Side-chain edits to a minibinder for a DUF2200 domain-containing protein

The target was a DUF2200 domain-containing protein: MNTTPKHDEQMAKLTFASVYPHYVTKIEKKGRTKDELHQVIEWLTGFDENKLQELINDKVTFKTFFEKATLNSNAHLIKGVICGYRIEDIQTPLTQQVRYLDKVVDELAKGKKMEKILRSE

The starting minibinder had 84 residues: NEENDENLTEAEKARFREVVREVILDLAREYGVEGGQEALIEALEILKGSGRSDLPFVVWILYIIFGDDEIARRGIREIRRRLQ

The two are predicted to dock like this:
């Protein structure tokens, strides 16, 4: 993988709230709902709806967002290419966590069944 | 073993940032930045503040800003073309 600790530093400065409208737009254009988006995010992060809304309103960085998360134990089953990079090859932790999120949002937008997105063993 | 622009001269870094900005603005004029406007603003500030640009971060930003794989790939190709 060609990410570095510097890449995690850049990712860590970006706010979740700045990217959240992109996620909403992406899935709604494909007929999915904001409720489904929140379901996917909450599965990945362990947040409930109130915590997720708090983090959006507070404009937390991706660093803080994932620091407060309890990452789903099955997140490692999220594999493949997203945003130009193969997830399982990413060795910088924050970048990988953001790519897990990007991947499951993309799957929702592409019409994948919720039971397939929300990985179980 | 460097996977970014760490080995570039100051002039090459400035050229990289100029090309990235130009391509992003060209794509924004053609396609719009549906949902990605705030991410674009933050990303441009992060890239400026670091004094260096990281191609993997730029690639990710293109996918996020435009929300369409083919538009992002076009942007990546155009950046590479202008830097050749």
């Amino acid at each position: 993988m060609n990410t570095t600790p510097k890449h995690d530093e850049q990712m860590a400065k970006l706010t979740f709230a700045s990217v959240y409208p992109h996620y909403v737009t992406k899935i709604e254009k494909k007929g999915r709902t904001k409720d489904e988006l929140h379901q996917v995010i909450e599965w990945l992060t362990g947040f409930d709806e109130n915590k997720l809304q708090e983090l959006i309103n507070d404009k937390v960085t991706f660093k803080t967002f994932f620091e407060k998360a309890t990452l789903n134990s099955n997140a490692h089953l999220i594999k493949g290419v997203i945003c130009g990079y193969r997830i399982e090859d990413i060795q910088t932790p924050l970048t990988q966590q953001v790519r897990y999120l990007d991947k499951v949002v993309d799957e929702l937008a592409k019409g994948k069944k919720m039971e397939k997105i929300l990985r179980s063993e | 073993n460097e996977e970014n622009d760490e080995n570039l001269t100051e002039a090459e870094k400035a050229r990289f940032r100029e090309v990235v900005r130009e391509v992003i603005l060209d794509l924004a004029r053609e396609y719009g930045v549906e949902g990605g406007q705030e991410a674009l603003i933050e990303a441009l500030e992060i890239l400026k503040g670091s004094g260096r640009s990281d191609l993997p971060f730029v690639v990710w930003i293109l996918y996020i800003i435009f929300g369409d794989d083919e538009i992002a790939r076009r942007g990546i190709r155009e950046i590479r073309r202008r830097l050749q």

All structures and changes in binding described here were computed, not measured.

Round 1. The edit A39->L enlarged an alanine in the binder's second helix that had only grazed target residues L14, S18 and V19. It was predicted to help binding greatly, and the variant became the parent sequence, the basis for further edits and comparisons. Leucine packed against target L14 and V19, and binder W60 also reached V19. Better filling of this hydrophobic patch probably outweighed the losses elsewhere, which included a salt bridge from binder E34 to target K29.

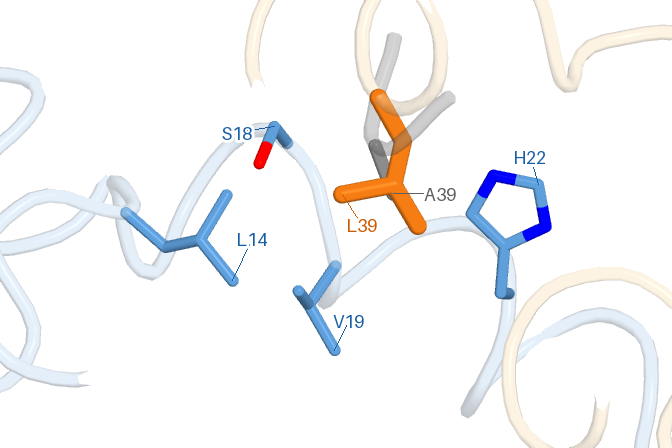
A39->L, with the old side chain in gray, the new one in orange, and target L14, S18, V19 and H22 in blue. Only one of the repeated predictions is pictured each time, with dashes for its possible hydrogen bonds; the text follows the consensus of the predictions, so the two can differ.

Round 2. In the same helix, E42->Y replaced a glutamate that lay against target L14 and T15 and hydrogen-bonded to S18 and to both the side chain and backbone of T15. Carrying tyrosine, the binder was predicted to bind less well than the parent sequence, which was retained. The ring rested on target L14 and S18 but made none of those hydrogen bonds, and their loss was the likely cost.

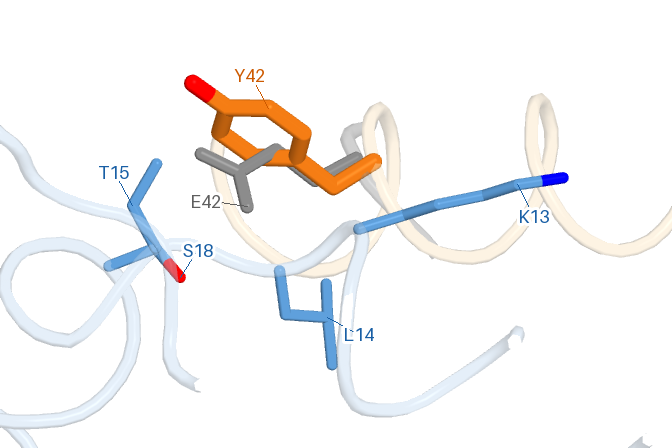
E42->Y beside target K13, L14, T15 and S18.

Round 3. The edit E42->Q exchanged the same glutamate, with its hydrogen bonds to target T15 and S18, for the corresponding amide. It could be called neutral for predicted binding and was not kept. Glutamine reproduced both the packing and the hydrogen bonds. Together with the tyrosine result, this suggested that the bonds mattered more than the negative charge.

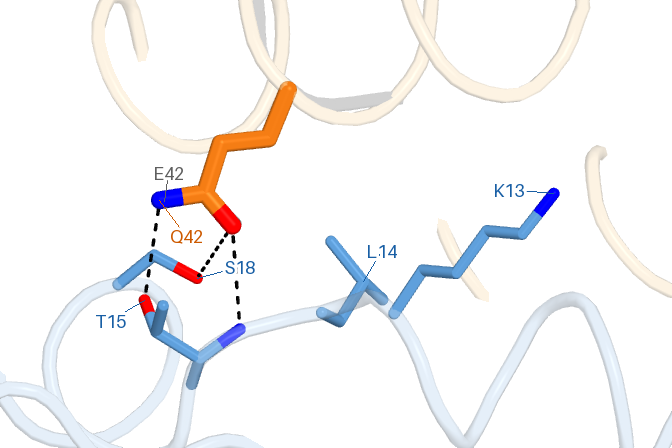
E42->Q beside target K13, L14, T15 and S18.

Round 4. In the binder's third helix, I64->F replaced an isoleucine nestled against target V19, H22 and Y23. What it produced in the model was much weaker binding, so isoleucine stayed. Phenylalanine still met target V19 and Y23 but left H22 and pressed against D102, while binder W60 lost its packing on that aspartate. The larger, flat ring was probably a poor fit for a space that suited a branched aliphatic group.

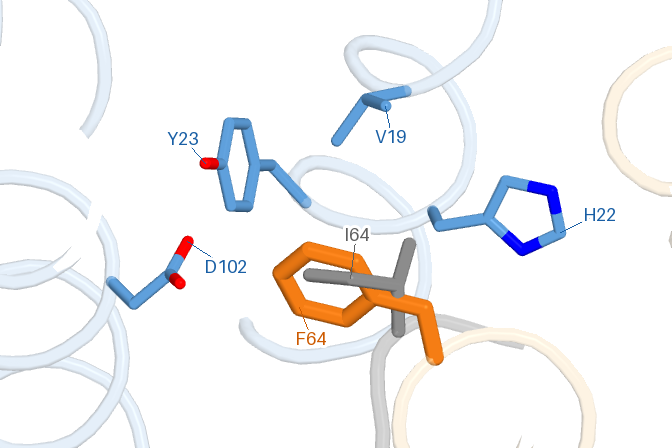
I64->F among target V19, H22, Y23 and D102.

Round 5. The edit L47->Q placed a polar side chain in the binder's second helix, where leucine had just brushed target Q10. Predicted binding hardly changed, and the parent sequence stood. Glutamine made equally light contact with Q10, although binder F57 gained packing on target M11. Position 47 seemed too peripheral for this exchange to matter.

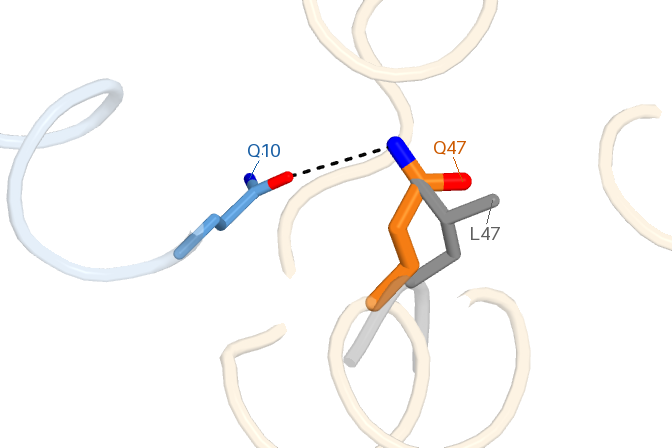
L47->Q near target Q10.

Round 6. In a binder loop, D54->H removed an aspartate that packed and formed a salt bridge with target K6 and hydrogen-bonded to Q10. With histidine, the binder roughly matched the parent sequence in computed binding, and the edit was set aside. The ring lay against target K6 and Q10 without either polar link. Such links often contribute little when water competes for them, which may have been the case here.

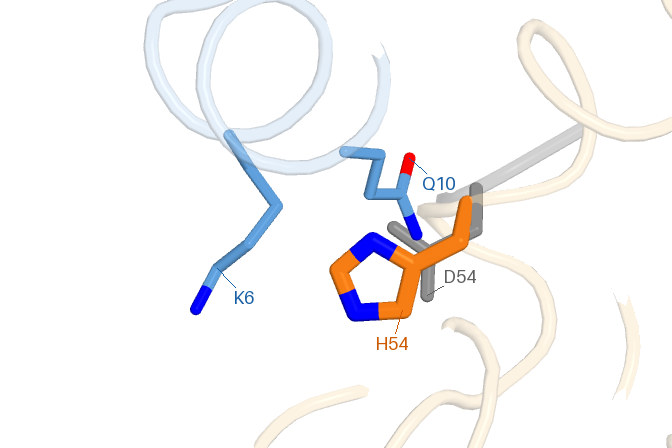
D54->H with target K6 and Q10.

Round 7. The edit L39->Y put an aromatic ring in place of the binder leucine that contacted target L14 and V19. It counted as a loss for predicted binding, and leucine was retained. Tyrosine touched target L14, S18 and V19, and the salt bridge from binder E34 to target K29 returned, but binder W60 lost contact with V19. The bulkier, more polar side chain may have disturbed the hydrophobic packing around it.

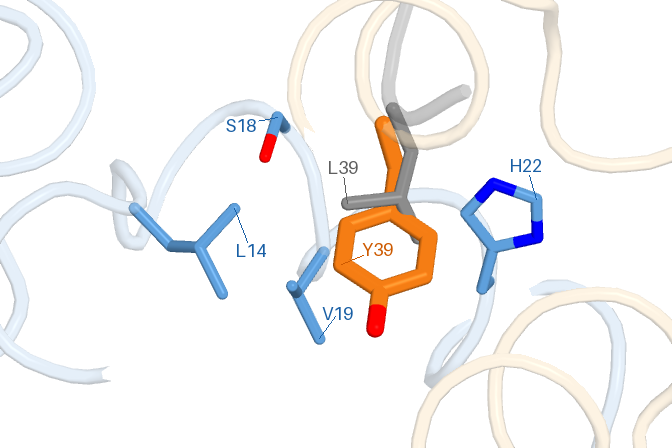
L39->Y beside target L14, S18, V19 and H22.

Round 8. With D54->F, the loop aspartate that paired with target K6 and hydrogen-bonded to Q10 gave way to a nonpolar residue. The result was essentially unaltered binding in the model, and the edit was not adopted. Like histidine, phenylalanine leaned on target K6 and Q10. Packing by a ring appeared to serve about as well here as the aspartate's polar links.

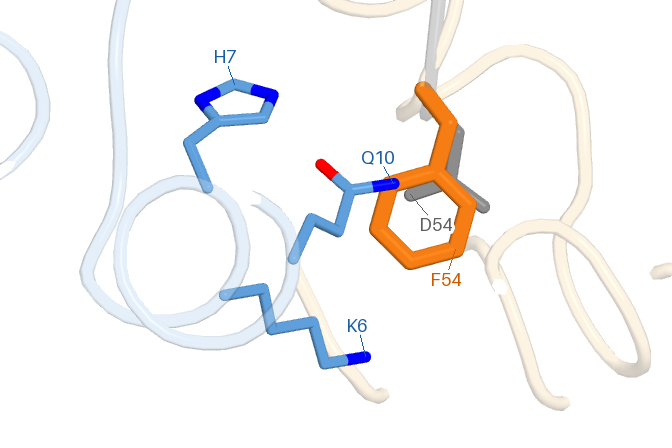
D54->F with target K6, H7 and Q10.

Round 9. The edit A43->L enlarged an alanine in the binder's second helix that made only glancing contact with target L14. It made no appreciable difference to predicted binding, so alanine remained. Leucine found no lasting partner on the target, and contacts elsewhere were both gained and lost. Unlike at position 39, the added bulk apparently had no target surface to settle against.

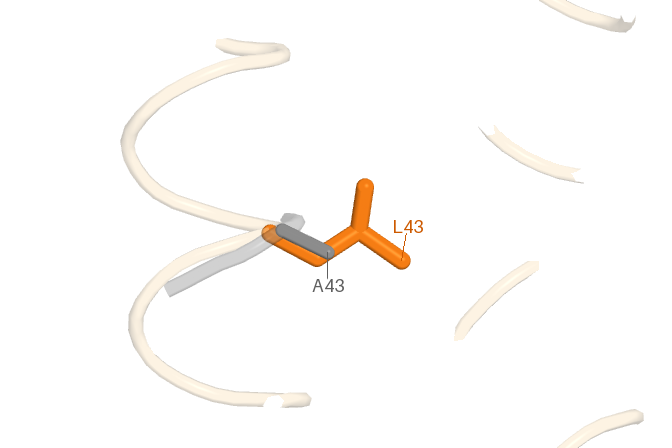
A43->L, with no target residue near enough to be drawn.

Round 10. Also in the second helix, I41->R substituted a charged residue for an isoleucine that had no consistent contact with the target. Carrying arginine, the binder improved in predicted binding, and this variant, with L39 and R41, became the parent sequence. Arginine made no consistent target contact either. Among other shifts, binder V59 met target C83, and binder Y63 packed against target I82 and hydrogen-bonded to K26. Those Y63 contacts had also appeared in rounds 2 and 3 without a net benefit, so the contacts did not clearly explain the gain.

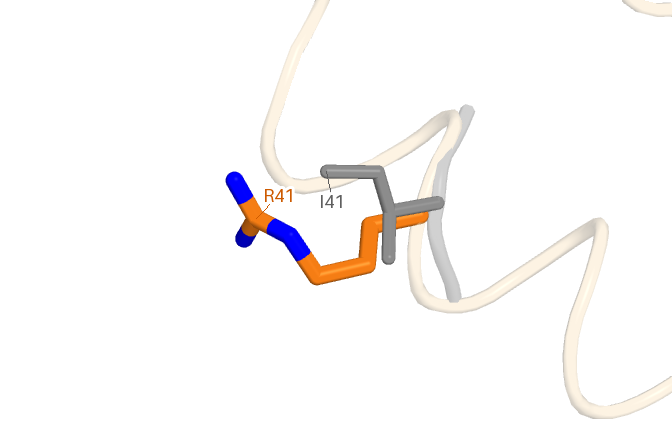
I41->R, with no target residue close enough to show.

Round 11. The edit G35->A added a methyl group to a binder loop glycine whose backbone hydrogen-bonded to target H22. It rated as neutral for modelled binding and was not carried forward. Alanine only skimmed H22, without the hydrogen bond, and binder L39 lost its packing on target V19. The bond therefore seemed dispensable.

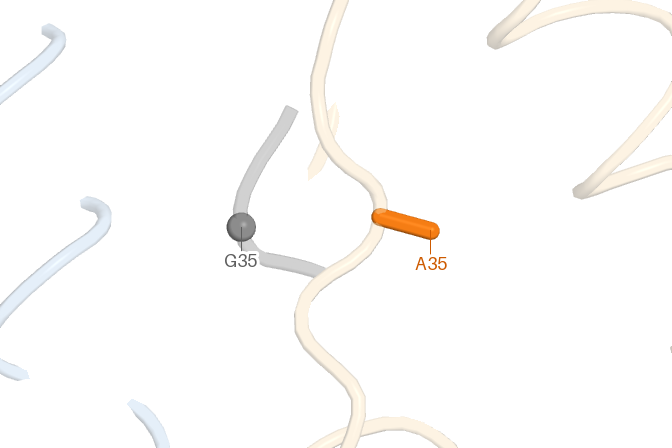
G35->A, with the old binder laid onto the new pose and no target residue near enough to be drawn.

Round 12. The edit L39->S shortened the binder leucine, which in this parent sequence rested on target S18 and V19. What followed was weaker predicted binding, and leucine again stayed. Serine touched target S18 and hydrogen-bonded to H22 but did not pack against V19, while binder G35 lost its own bond to H22. With alanine, tyrosine and serine all faring worse than leucine, the site appeared to prefer a medium-sized aliphatic side chain.

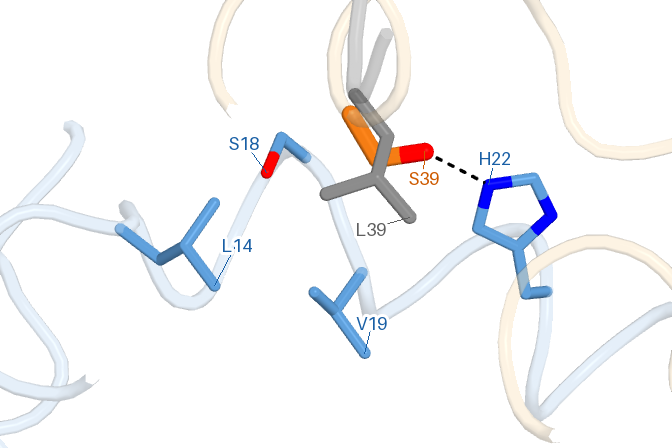
L39->S beside target L14, S18, V19 and H22.

Round 13. In the binder's third helix, W60->Y replaced a tryptophan that was surrounded by target M11, L14, V19, F62, V98, R99 and D102 and hydrogen-bonded to D102. The edit left predicted binding about where it was, and tryptophan was kept. Tyrosine gave up target V19 and F62 and added C83, but preserved the other contacts, including the hydrogen bond. An aromatic ring bearing a hydrogen-bond donor seemed to meet the needs of this pocket.

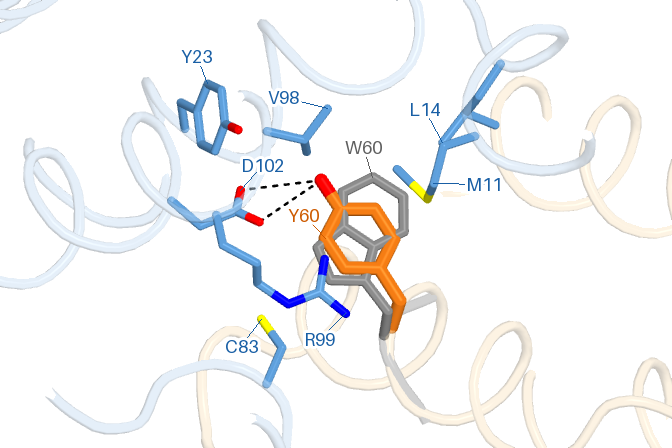
W60->Y among target M11, L14, Y23, C83, V98, R99 and D102.

Round 14. One turn earlier in that helix, F57->Y added a hydroxyl to a ring that lay against target Q10 and L14. With tyrosine, the binder fell below the parent sequence in computed binding, and the edit was dropped. The ring kept target Q10 but lost L14, and binder W60 and Y63 both lost packing on target D102. The hydroxyl may have been hard to accommodate on this partly hydrophobic surface.

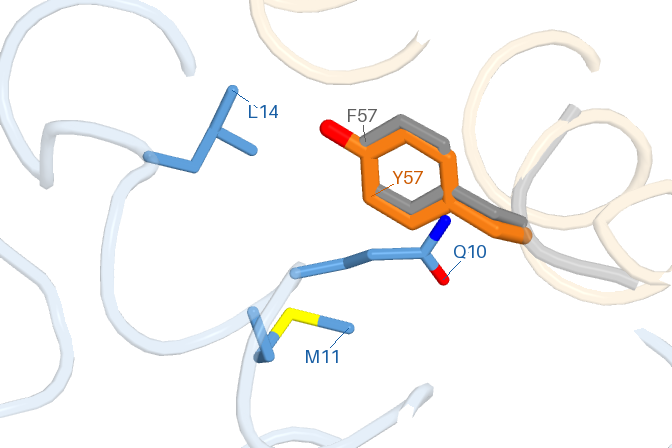
F57->Y with target Q10, M11 and L14.

Round 15. The edit W60->R put a flexible, charged side chain where tryptophan had filled the largely hydrophobic pocket and bonded to target D102. It amounted to a setback for predicted binding and was rejected. Arginine formed a salt bridge with target D102 and a hydrogen bond to Y23, but it lost L14, V19 and F62 and sat near the like charge of target R99. Repulsion and the missing aromatic surface probably cost more than the new polar links returned.

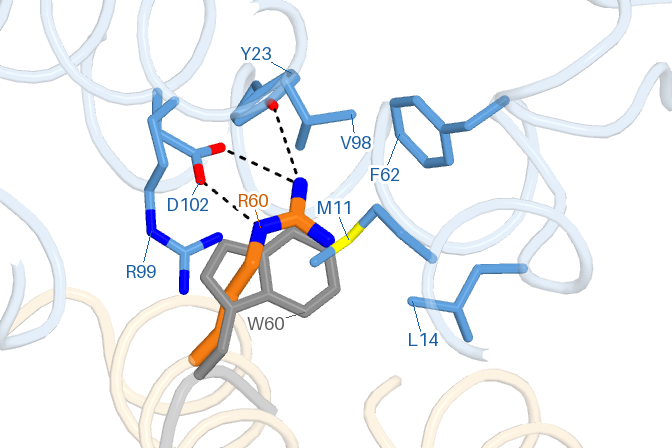
W60->R among target M11, L14, Y23, F62, V98, R99 and D102.

Round 16. With F57->H, a smaller polar ring replaced the binder phenylalanine that contacted target Q10 and L14. This produced weaker binding in the model, and the parent sequence was unchanged. Histidine packed against target H7, Q10 and M11 and hydrogen-bonded to Q10 and the backbone of H7, while binder S50 and S53 made further hydrogen bonds. As with tyrosine, however, the ring left target L14, and binder W60 and Y63 no longer packed against target D102. Both results pointed to a preference for a nonpolar ring.

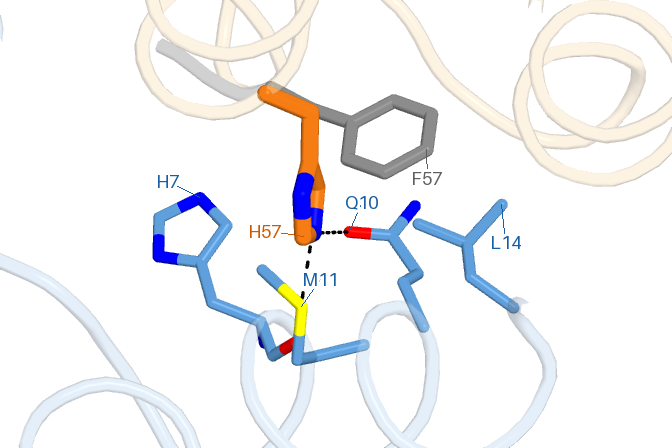
F57->H with target H7, Q10, M11 and L14.

Round 17. The edit V59->R replaced a valine in the binder's third helix that rested against target C83. It was predicted to help binding and joined the parent sequence. Arginine kept the C83 contact without forming a salt bridge, while binder I61 gained packing on target L14 and binder P56 lost it on target H7. The helix may have settled more favorably, but these small changes did not establish a cause.

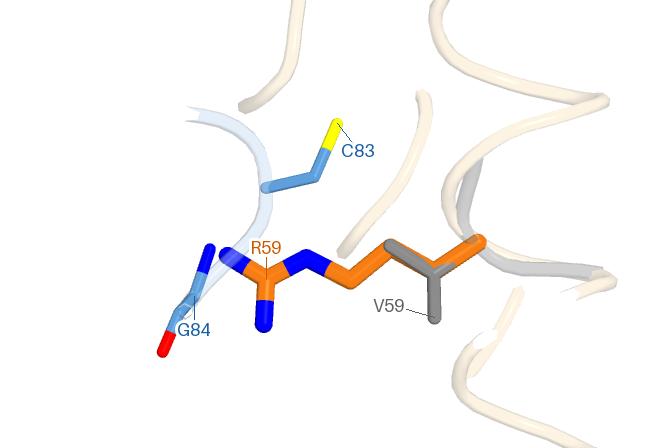
V59->R beside target C83 and G84.

The best design overall carried A39->L, I41->R and V59->R, and was predicted to bind far better than the starting sequence, with a confidently modelled interface.

Its sequence was: NEENDENLTEAEKARFREVVREVILDLAREYGVEGGQELLREALEILKGSGRSDLPFVRWILYIIFGDDEIARRGIREIRRRLQ

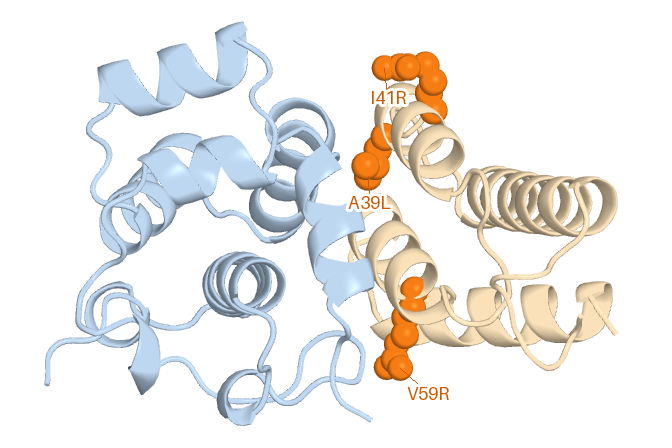
The final complex, with the target in pale blue, the binder in pale orange, and the side chains changed by A39->L, I41->R and V59->R as orange spheres.

For this target, the predictions favored a binder whose second and third helices covered the hydrophobic surface around target M11, L14 and V19. On the binder, they favored leucine at 39, isoleucine over phenylalanine at 64, and a nonpolar ring at 57. Position 60 was best served by tryptophan or tyrosine, each able to fill the pocket and hydrogen-bond to target D102, and position 42 by glutamate or glutamine, each able to bond to target T15 and S18. Binder I46, P56, I61 and Y63 also lined the final interface but were never varied. Arginine was preferred at 41 and 59 for reasons the contacts left unclear, whereas 35, 43, 47 and 54 tolerated the substitutions tried.

The predictions argued most strongly against phenylalanine at 64 and alanine at 39. They also disfavored serine or tyrosine at 39, tyrosine at 42, polar rings at 57, and arginine at 60, close to target R99. At binder positions 39, 57 and 60, well-fitted hydrophobic packing was favored over new polar bonds made at its expense.